# A minibinder against a PaaI family thioesterase

The surface this binder covers combines proline-rich loops, a stretch of strand and the end of a helix. It belongs to a PaaI family thioesterase from Sandarakinorhabdus sp., and the binder is a helical protein of 70 residues.

Target: MNQPDIPDGFSPHLRSSPVTDAWAPIFARITPTAFILGLHVATCHCNGRGLLHGGVIAALADNAMGLSAALHASPPASPVTTSLSIDYFGKAALGAWLTFETDHVSIHGHTVVTHAMVLADGVAVARASAGFRLPKA

Starting binder: SSSASAERDRQLEARIDYVRELRSEIMASGRYTDEDRGALRAIAERIRAEYPDGSDARRRRLENLLQLLS

Computed backbone of the complex, before any changes:
Amino acid sequence: MNQPDIPDGFSPHLRSSPVTDAWAPIFARITPTAFILGLHVATCHCNGRGLLHGGVIAALADNAMGLSAALHASPPASPVTTSLSIDYFGKAALGAWLTFETDHVSIHGHTVVTHAMVLADGVAVARASAGFRLPKA
Amino acid sequence: SSSASAERDRQLEARIDYVRELRSEIMASGRYTDEDRGALRAIAERIRAEYPDGSDARRRRLENLLQLLS
């Protein structure tokens, strides 16, 4: 039996996403303003040299920011990514607690702008920004 | 009612359903906490502020949700 230690406030992320399901287990924490995703860095998230893959960071950051956008959208909808930018500036060790923490959501008609910080064991390792389009009503 | 009024009522209904769905997902995980309930309540309170003109039926559903989250 294997039960991972996860920080208080996180629960198993039960929403299915075909692109990220292969990286389970993924955890979620909902705040008044953000949908935060978290996971322990495992070998399935790493490249062949054992380094956390930048593409994995990008996909999960996009997912977390989109979920956060949905908390603010009227009606709630899965927004479509129109831009994604990641600045990588830190490292995450195997086993580190990695979180994708949206800290900005603004909606301008059908356009959503989001930002998130990616943290490994509470230390920032990347900064993400995304634009989304909300579906028409 | 007008097409705009019906649309706002559908939006309110969808947002209420969304908060209930989030709560159900967290409860299904087995780790529903006071922090989770507080966050969901804050989201629902924001929705209430955005829809002061919602139909009586939908505003009542929203108030029931807020009680559930208290």
């Amino acid at each position: 039996m294997n039960q991972p230690d996860i920080p208080d406030g996180f629960s198993p992320h039960l929403r299915s996403s075909p692109v990220t399901d292969a990286w389970a287990p993924i955890f979620a924490r909902i705040t008044p303003t953000a949908f935060i995703l978290g996971l322990h860095v495992a070998t399935c998230h790493c490249n062949g040299r054992g380094l956390l893959h930048g593409g994995v960071i990008a996909a999960l950051a996009d997912n977390a920011m989109g979920l956060s956008a949905a908390l603010h959208a009227s009606p709630p909808a899965s927004p479509v990514t129109t831009s994604l930018s990641i600045d990588y500036f830190g490292k995450a060790a195997l086993g580190a607690w990695l979180t994708f923490e949206t800290d900005h959501v603004s909606i301008h008609g059908h356009t959503v702008v989001t930002h998130a910080m990616v943290l490994a064991d509470g230390v920032a390792v990347a900064r993400a920004s995304a634009g989304f389009r909300l579906p028409k009503a | 009612s007008s097409s705009a009024s019906a649309e706002r009522d559908r939006q309110l209904e969808a947002r209420i359903d969304y908060v209930r769905e989030l709560r159900s997902e967290i409860m299904a995980s087995g780790r529903y906490t006071d922090e989770d309930r507080g966050a969901l309540r804050a989201i629902a309170e924001r929705i209430r502020a955005e829809y002061p003109d919602g139909s009586d039926a939908r505003r009542r559903r929203l108030e029931n949700l807020l009680q559930l989250l208290s």

All structures and outcomes here are computed predictions, untested at the bench. Each mutant is built on and compared with the incumbent, the best design so far. Mutations always refer to binder residues.

## Mutant 1

Q: Should R31→Y with G54→V go into the affinity-maturation round?

A: Yes; the pair is predicted to boost binding and becomes the incumbent. Loop residue R31 lies against target I6 and S11 and hydrogen-bonds to the F10 backbone. Tyrosine trades this for packing on target S11 and P12, and binder I26 gains contact with target I30. An aromatic ring plausibly suits proline, though V54, in a loop off the interface, may contribute too.

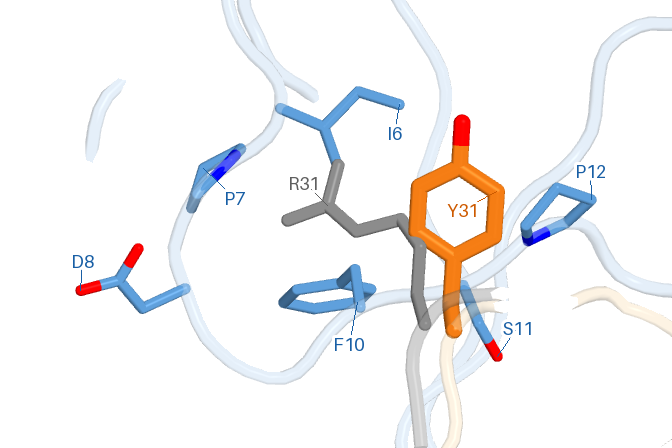
R31→Y near target I6, F10, S11 and P12, with the old side chain gray, the new one orange and target residues blue. Only one of the repeated predictions is pictured each time, with dashes for its possible hydrogen bonds; the text counts only contacts that most of the models share.

## Mutant 2

Q: True or false: R20→L with E21→D makes this a weaker binder.

A: True, it is predicted to weaken. In helix 1, position 20 has no lasting target contact either way, and the shorter D21 loses only a faint touch on target R15. The contacts hardly explain the decline.

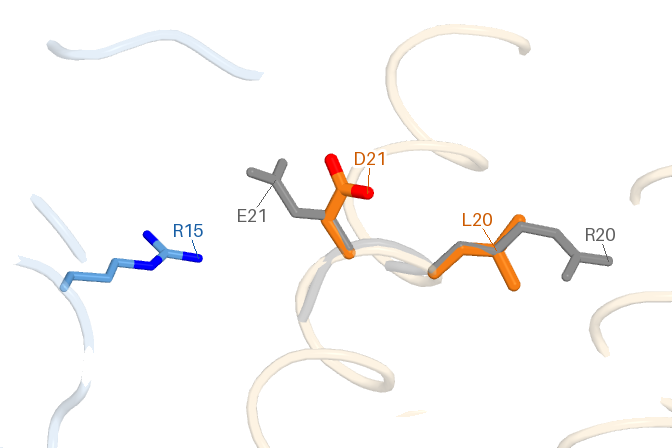
E21→D and R20→L near target R15.

## Mutant 3

Q: Are E21→D, Y51→H, A57→E and R58→M together a help, a hindrance or neither?

A: A predicted help, and all four are kept. The contacts do not show why. Loop position 51 still only grazes target S74, D21 no longer reaches the target, and positions 57 and 58 in helix 3 stay clear of it. Binder Q11 even loses its packing on target S74, and binder R15 its hydrogen bond to the L71 backbone.

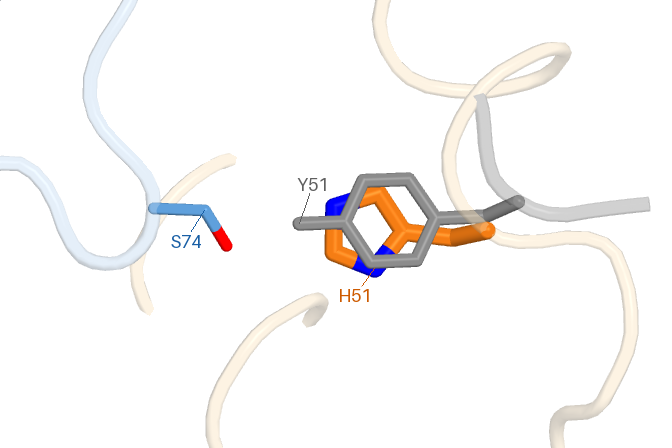
Y51→H near target S74.

## Mutant 4

Q: After E25→F, A28→Y, Y31→Q and I43→Q, does the binder attach better?

A: No, it is predicted to attach far less well, with no reliable binding mode. Phenylalanine cannot keep the salt bridge from E25 in helix 1 to target R15. The glutamines replace side chains that cover target P12 and P32. Any of these losses could matter.

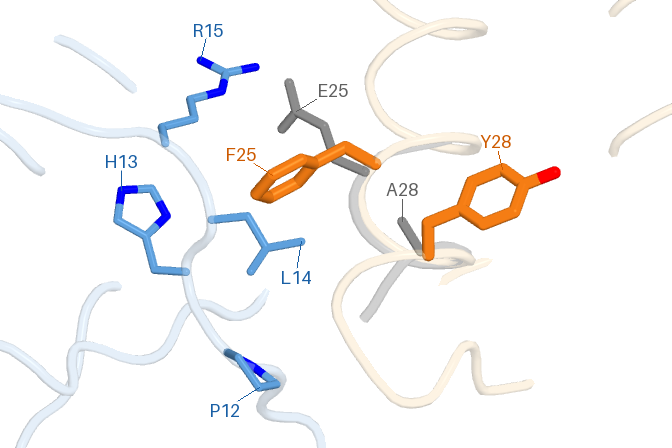
E25→F and A28→Y near target P12, H13, L14 and R15.

## Mutant 5

Q: Do Q11→S, A28→W, E35→D and A42→I reduce binding?

A: No, predicted binding holds, and the incumbent stays. Binder S11 gains a hydrogen bond to target S74, while the shorter D35 in helix 2 loses the salt bridge to target R29, so the effects may cancel. I42 still rests on target P32, and W28 makes no lasting contact.

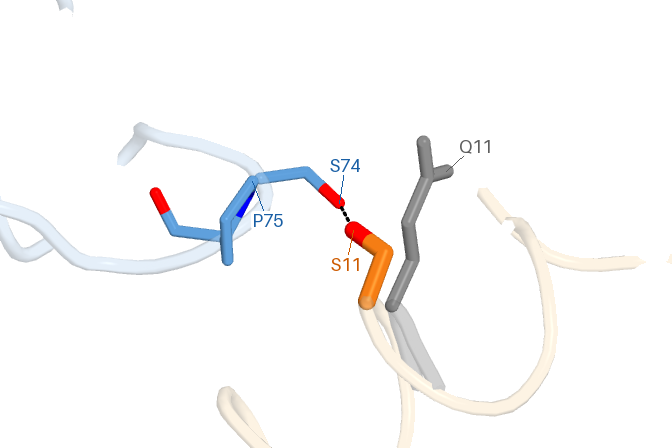
Q11→S near target S74 and P75.

## Mutant 6

Q: Is the A39→M, L40→V mutant going to bind worse?

A: Yes, far worse in the prediction, which finds no dependable placement. In helix 2, A39 sits against target T31 and P32, where methionine may not fit. L40 only brushes target I30, but valine, a poorer helix former, could also do harm.

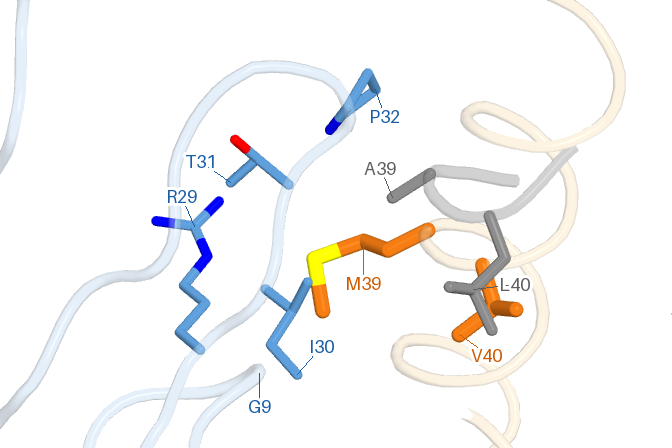
A39→M and L40→V near target R29, I30, T31 and P32.

## Mutant 7

Q: Should R15→A, Y31→R, A39→L and A42→L go forward?

A: No; they are predicted to undermine binding severely, leaving the complex unresolved. Alanine removes binder R15's hydrogen bond to the target A73 backbone and its packing on S74 and P76. Position 31 reverts to arginine, and two leucines may crowd target P32.

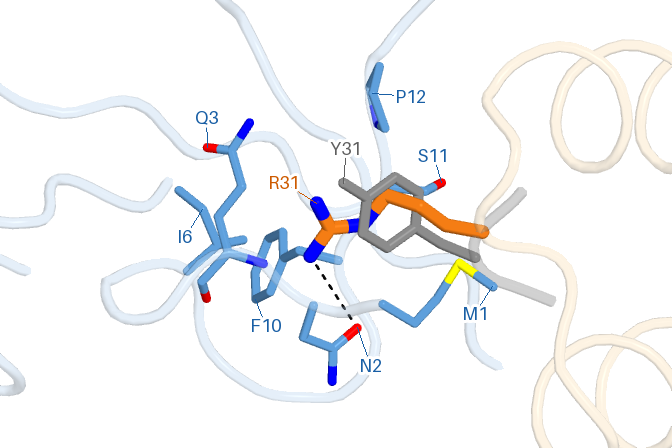
Y31→R near target I6, F10, S11 and P12.

## Mutant 8

Q: True or false: Q11→H, E25→T, A28→L and L40→W weaken the binder.

A: True, it is predicted to be much weaker, with no trustworthy orientation. Positions 11, 28 and 40 barely reach the target in the incumbent. The clearest loss is E25's charge pairing with target R15, though bulky W40 could also disturb helix packing.

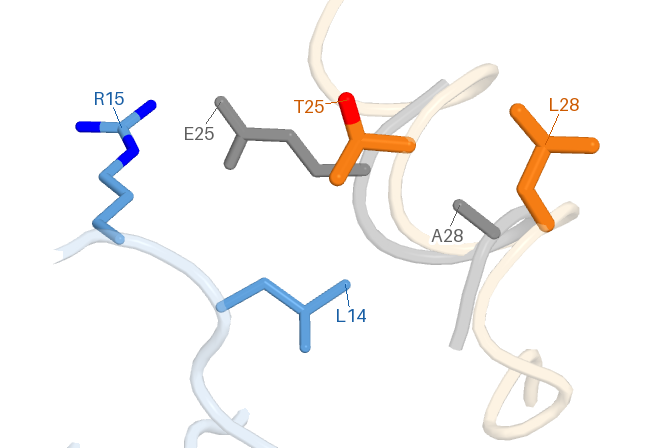
E25→T and A28→L near target L14 and R15.

## Mutant 9

Q: What is the verdict on A14→I, S29→A, A42→S and R46→W: help, hindrance or neither?

A: A large predicted hindrance; no convincing complex forms. R46 in helix 2 hydrogen-bonds to the backbones of target P32 and L71, a reach tryptophan is unlikely to match. The other mutations alter small residues beside target prolines, so the cause remains open.

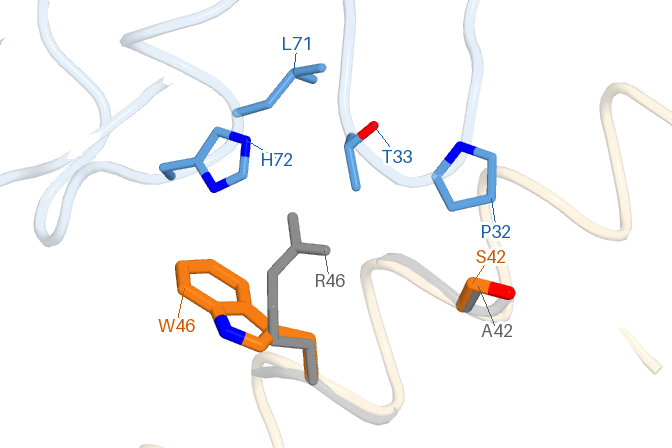
R46→W and A42→S near target P32, T33, L71 and H72.

## Mutant 10

Q: With E25→V and L40→F, does the binder attach better than before?

A: No, modelled attachment is far poorer and its position uncertain. Valine offers target R15 no negative charge and favors helices less than glutamate does. A larger residue at 40, near target I30, is again a competing explanation.

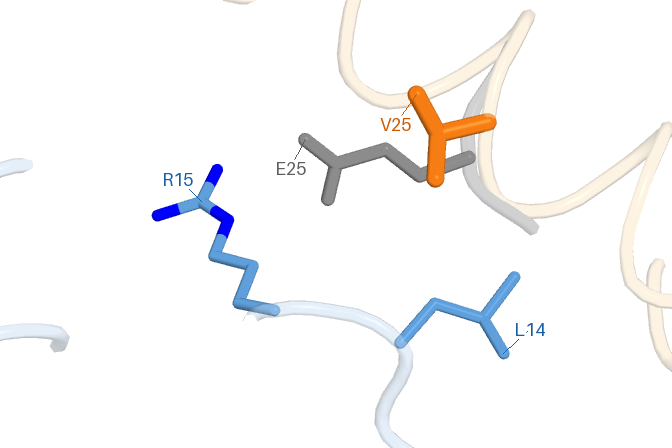
E25→V near target L14 and R15.

## Mutant 11

Q: Do I26→N and A28→G reduce binding?

A: Yes, they are predicted to reduce it. I26 in helix 1 packs against target I30, a hydrophobic pairing, whereas polar asparagine only skims target S11 and I30. Glycine loses a light touch on target L14 and may loosen the helix.

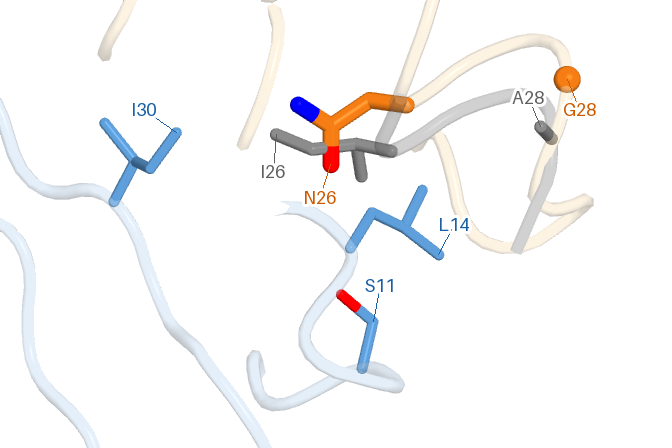
I26→N and A28→G near target S11, L14 and I30.

## Mutant 12

Q: Is the A14→V, Y18→K mutant going to bind worse?

A: Yes, much worse by prediction, without a settled binding mode. Y18 in helix 1 covers target A70, L71 and P76, a nonpolar patch that probably suits a ring better than a charged lysine. V14 also adds bulk beside target P75 and P76.

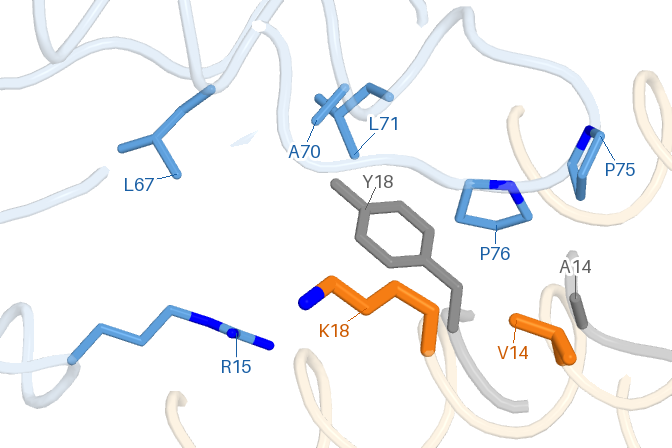
Y18→K and A14→V near target A70, L71, P75 and P76.

## Mutant 13

Q: Should R15→F and D36→T join the next round?

A: No; they are expected to undermine binding. F15 keeps contact with target P76 but loses S74 and cannot hydrogen-bond to the A73 backbone. Binder Y18 also leaves its patch for target R15, suggesting a shifted helix. Position 36 in helix 2 grazes target G9 either way.

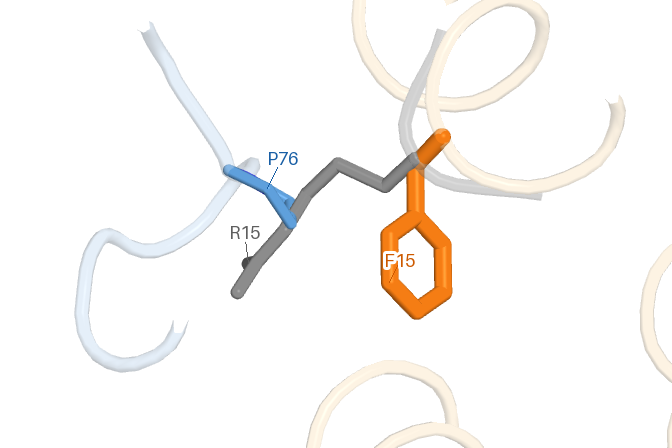
R15→F near target P76.

## Mutant 14

Q: True or false: D36→G with I43→K gives a weaker binder.

A: True, a far weaker one in the prediction, with no credible placement. I43 in helix 2 rests on target P32, and lysine brings charge to that nonpolar contact. Glycine may also destabilize the helix.

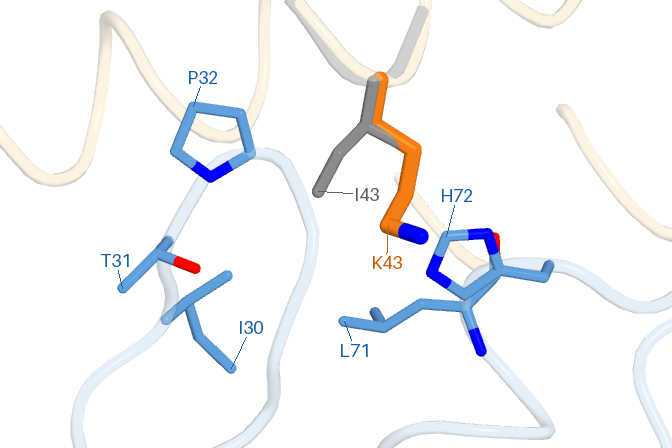
I43→K near target I30, T31, P32 and L71.

## Mutant 15

Q: Do A28→M, Y31→W, A39→Y and A42→W help, hinder or do neither?

A: They are predicted to hinder greatly, and the complex is left undefined. All four add bulk. Position 28 has already accepted tryptophan, so a likelier problem is two large rings replacing the alanines against target T31 and P32.

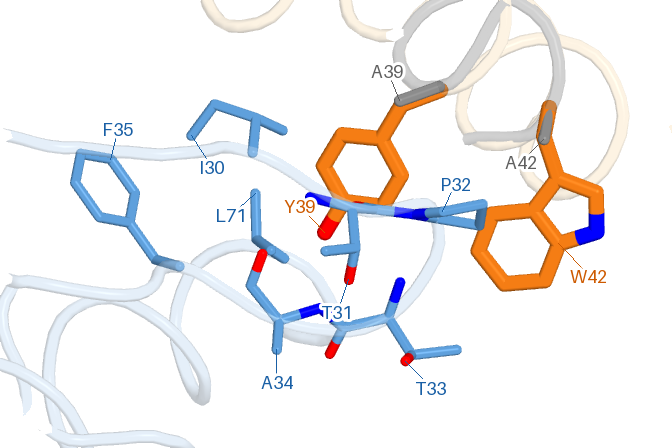
A39→Y and A42→W near target I30, T31, P32 and T33.

## Mutant 16

Q: After Q11→I and R60→Q, does the binder attach better?

A: Yes, it is predicted to attach better, and this becomes the incumbent. In helix 1, Q11 only brushes target S74, whereas isoleucine packs against P75. Binder A14 settles onto target P76, though Y18 loses A70. Covering the prolines is a plausible benefit, but Q60, away from the target in helix 3, cannot be excluded.

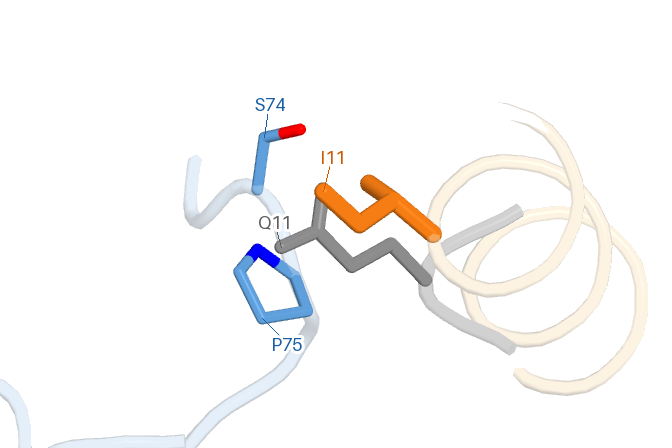
Q11→I near target S74 and P75.

## Mutant 17

Q: Do S29→W and R46→S reduce binding?

A: Yes, predicted binding falls sharply, with no reliable arrangement. S29 in helix 1 now lies against target L14, where tryptophan may be too large. Serine at 46 is probably too short to keep the hydrogen bond to the target P32 backbone.

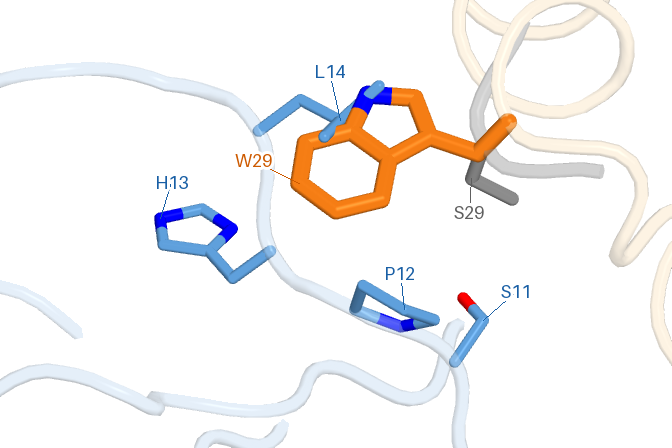
S29→W near target S11, P12, H13 and L14.

## Mutant 18

Q: Is the L22→N, E25→F, A39→K, H51→F mutant going to bind worse?

A: Yes, it is expected to bind far worse, and its placement is unclear. F25 removes the salt bridge to target R15, K39 puts a long, charged chain against target I30 and T31, and N22 brings polarity near target F35 and L71. Their effects cannot be separated.

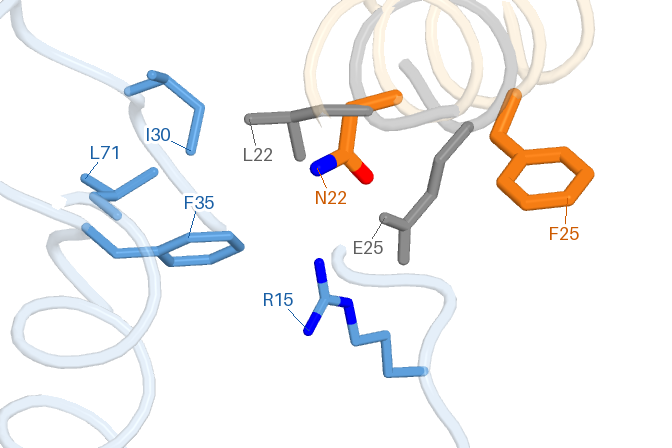
E25→F and L22→N near target R15, I30, F35 and L71.

## What this target wants

The overall best is mutant 16, carrying Q11→I, E21→D, R31→Y, Y51→H, G54→V, A57→E, R58→M and R60→Q. It is predicted to bind far better than the start, with a confidently modelled interface.

Final binder: SSSASAERDRILEARIDYVRDLRSEIMASGYYTDEDRGALRAIAERIRAEHPDVSDEMRQRLENLLQLLS

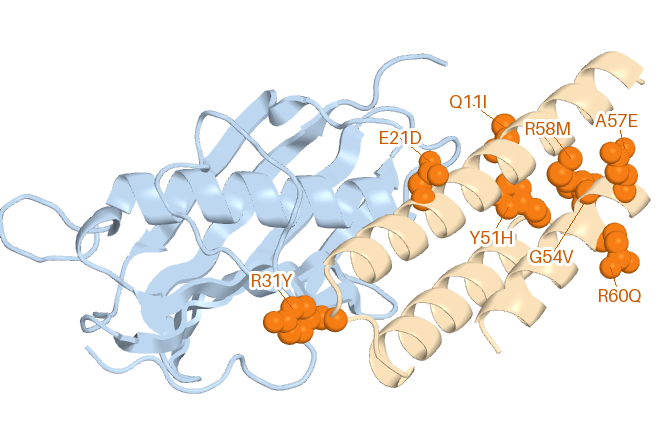
The final complex, with the target pale blue, the binder pale orange and side chains that differ from the start as orange spheres.

The predictions favor nonpolar cover for the target's prolines and nearby hydrophobic residues: binder I11 on P75, A14 on P76, Y18 on L71 and P76, Y31 on P12, and I43 on P32. They also favor long polar side chains at key points. Binder R15 and R46 reach the backbones of target A73 and P32, and binder E25 pairs with target R15. The salt bridge from binder E35 to target R29 appears more negotiable.

Small residues seem best at binder positions 29 and 39, while 42 tolerates alanine or isoleucine. The predictions argue against bulk at 39, removing the acid at 25, replacing the arginines at 15 and 46, and polar or charged substitutes at 18, 26 and 43. Every mutant combines mutations, so these preferences remain inferences.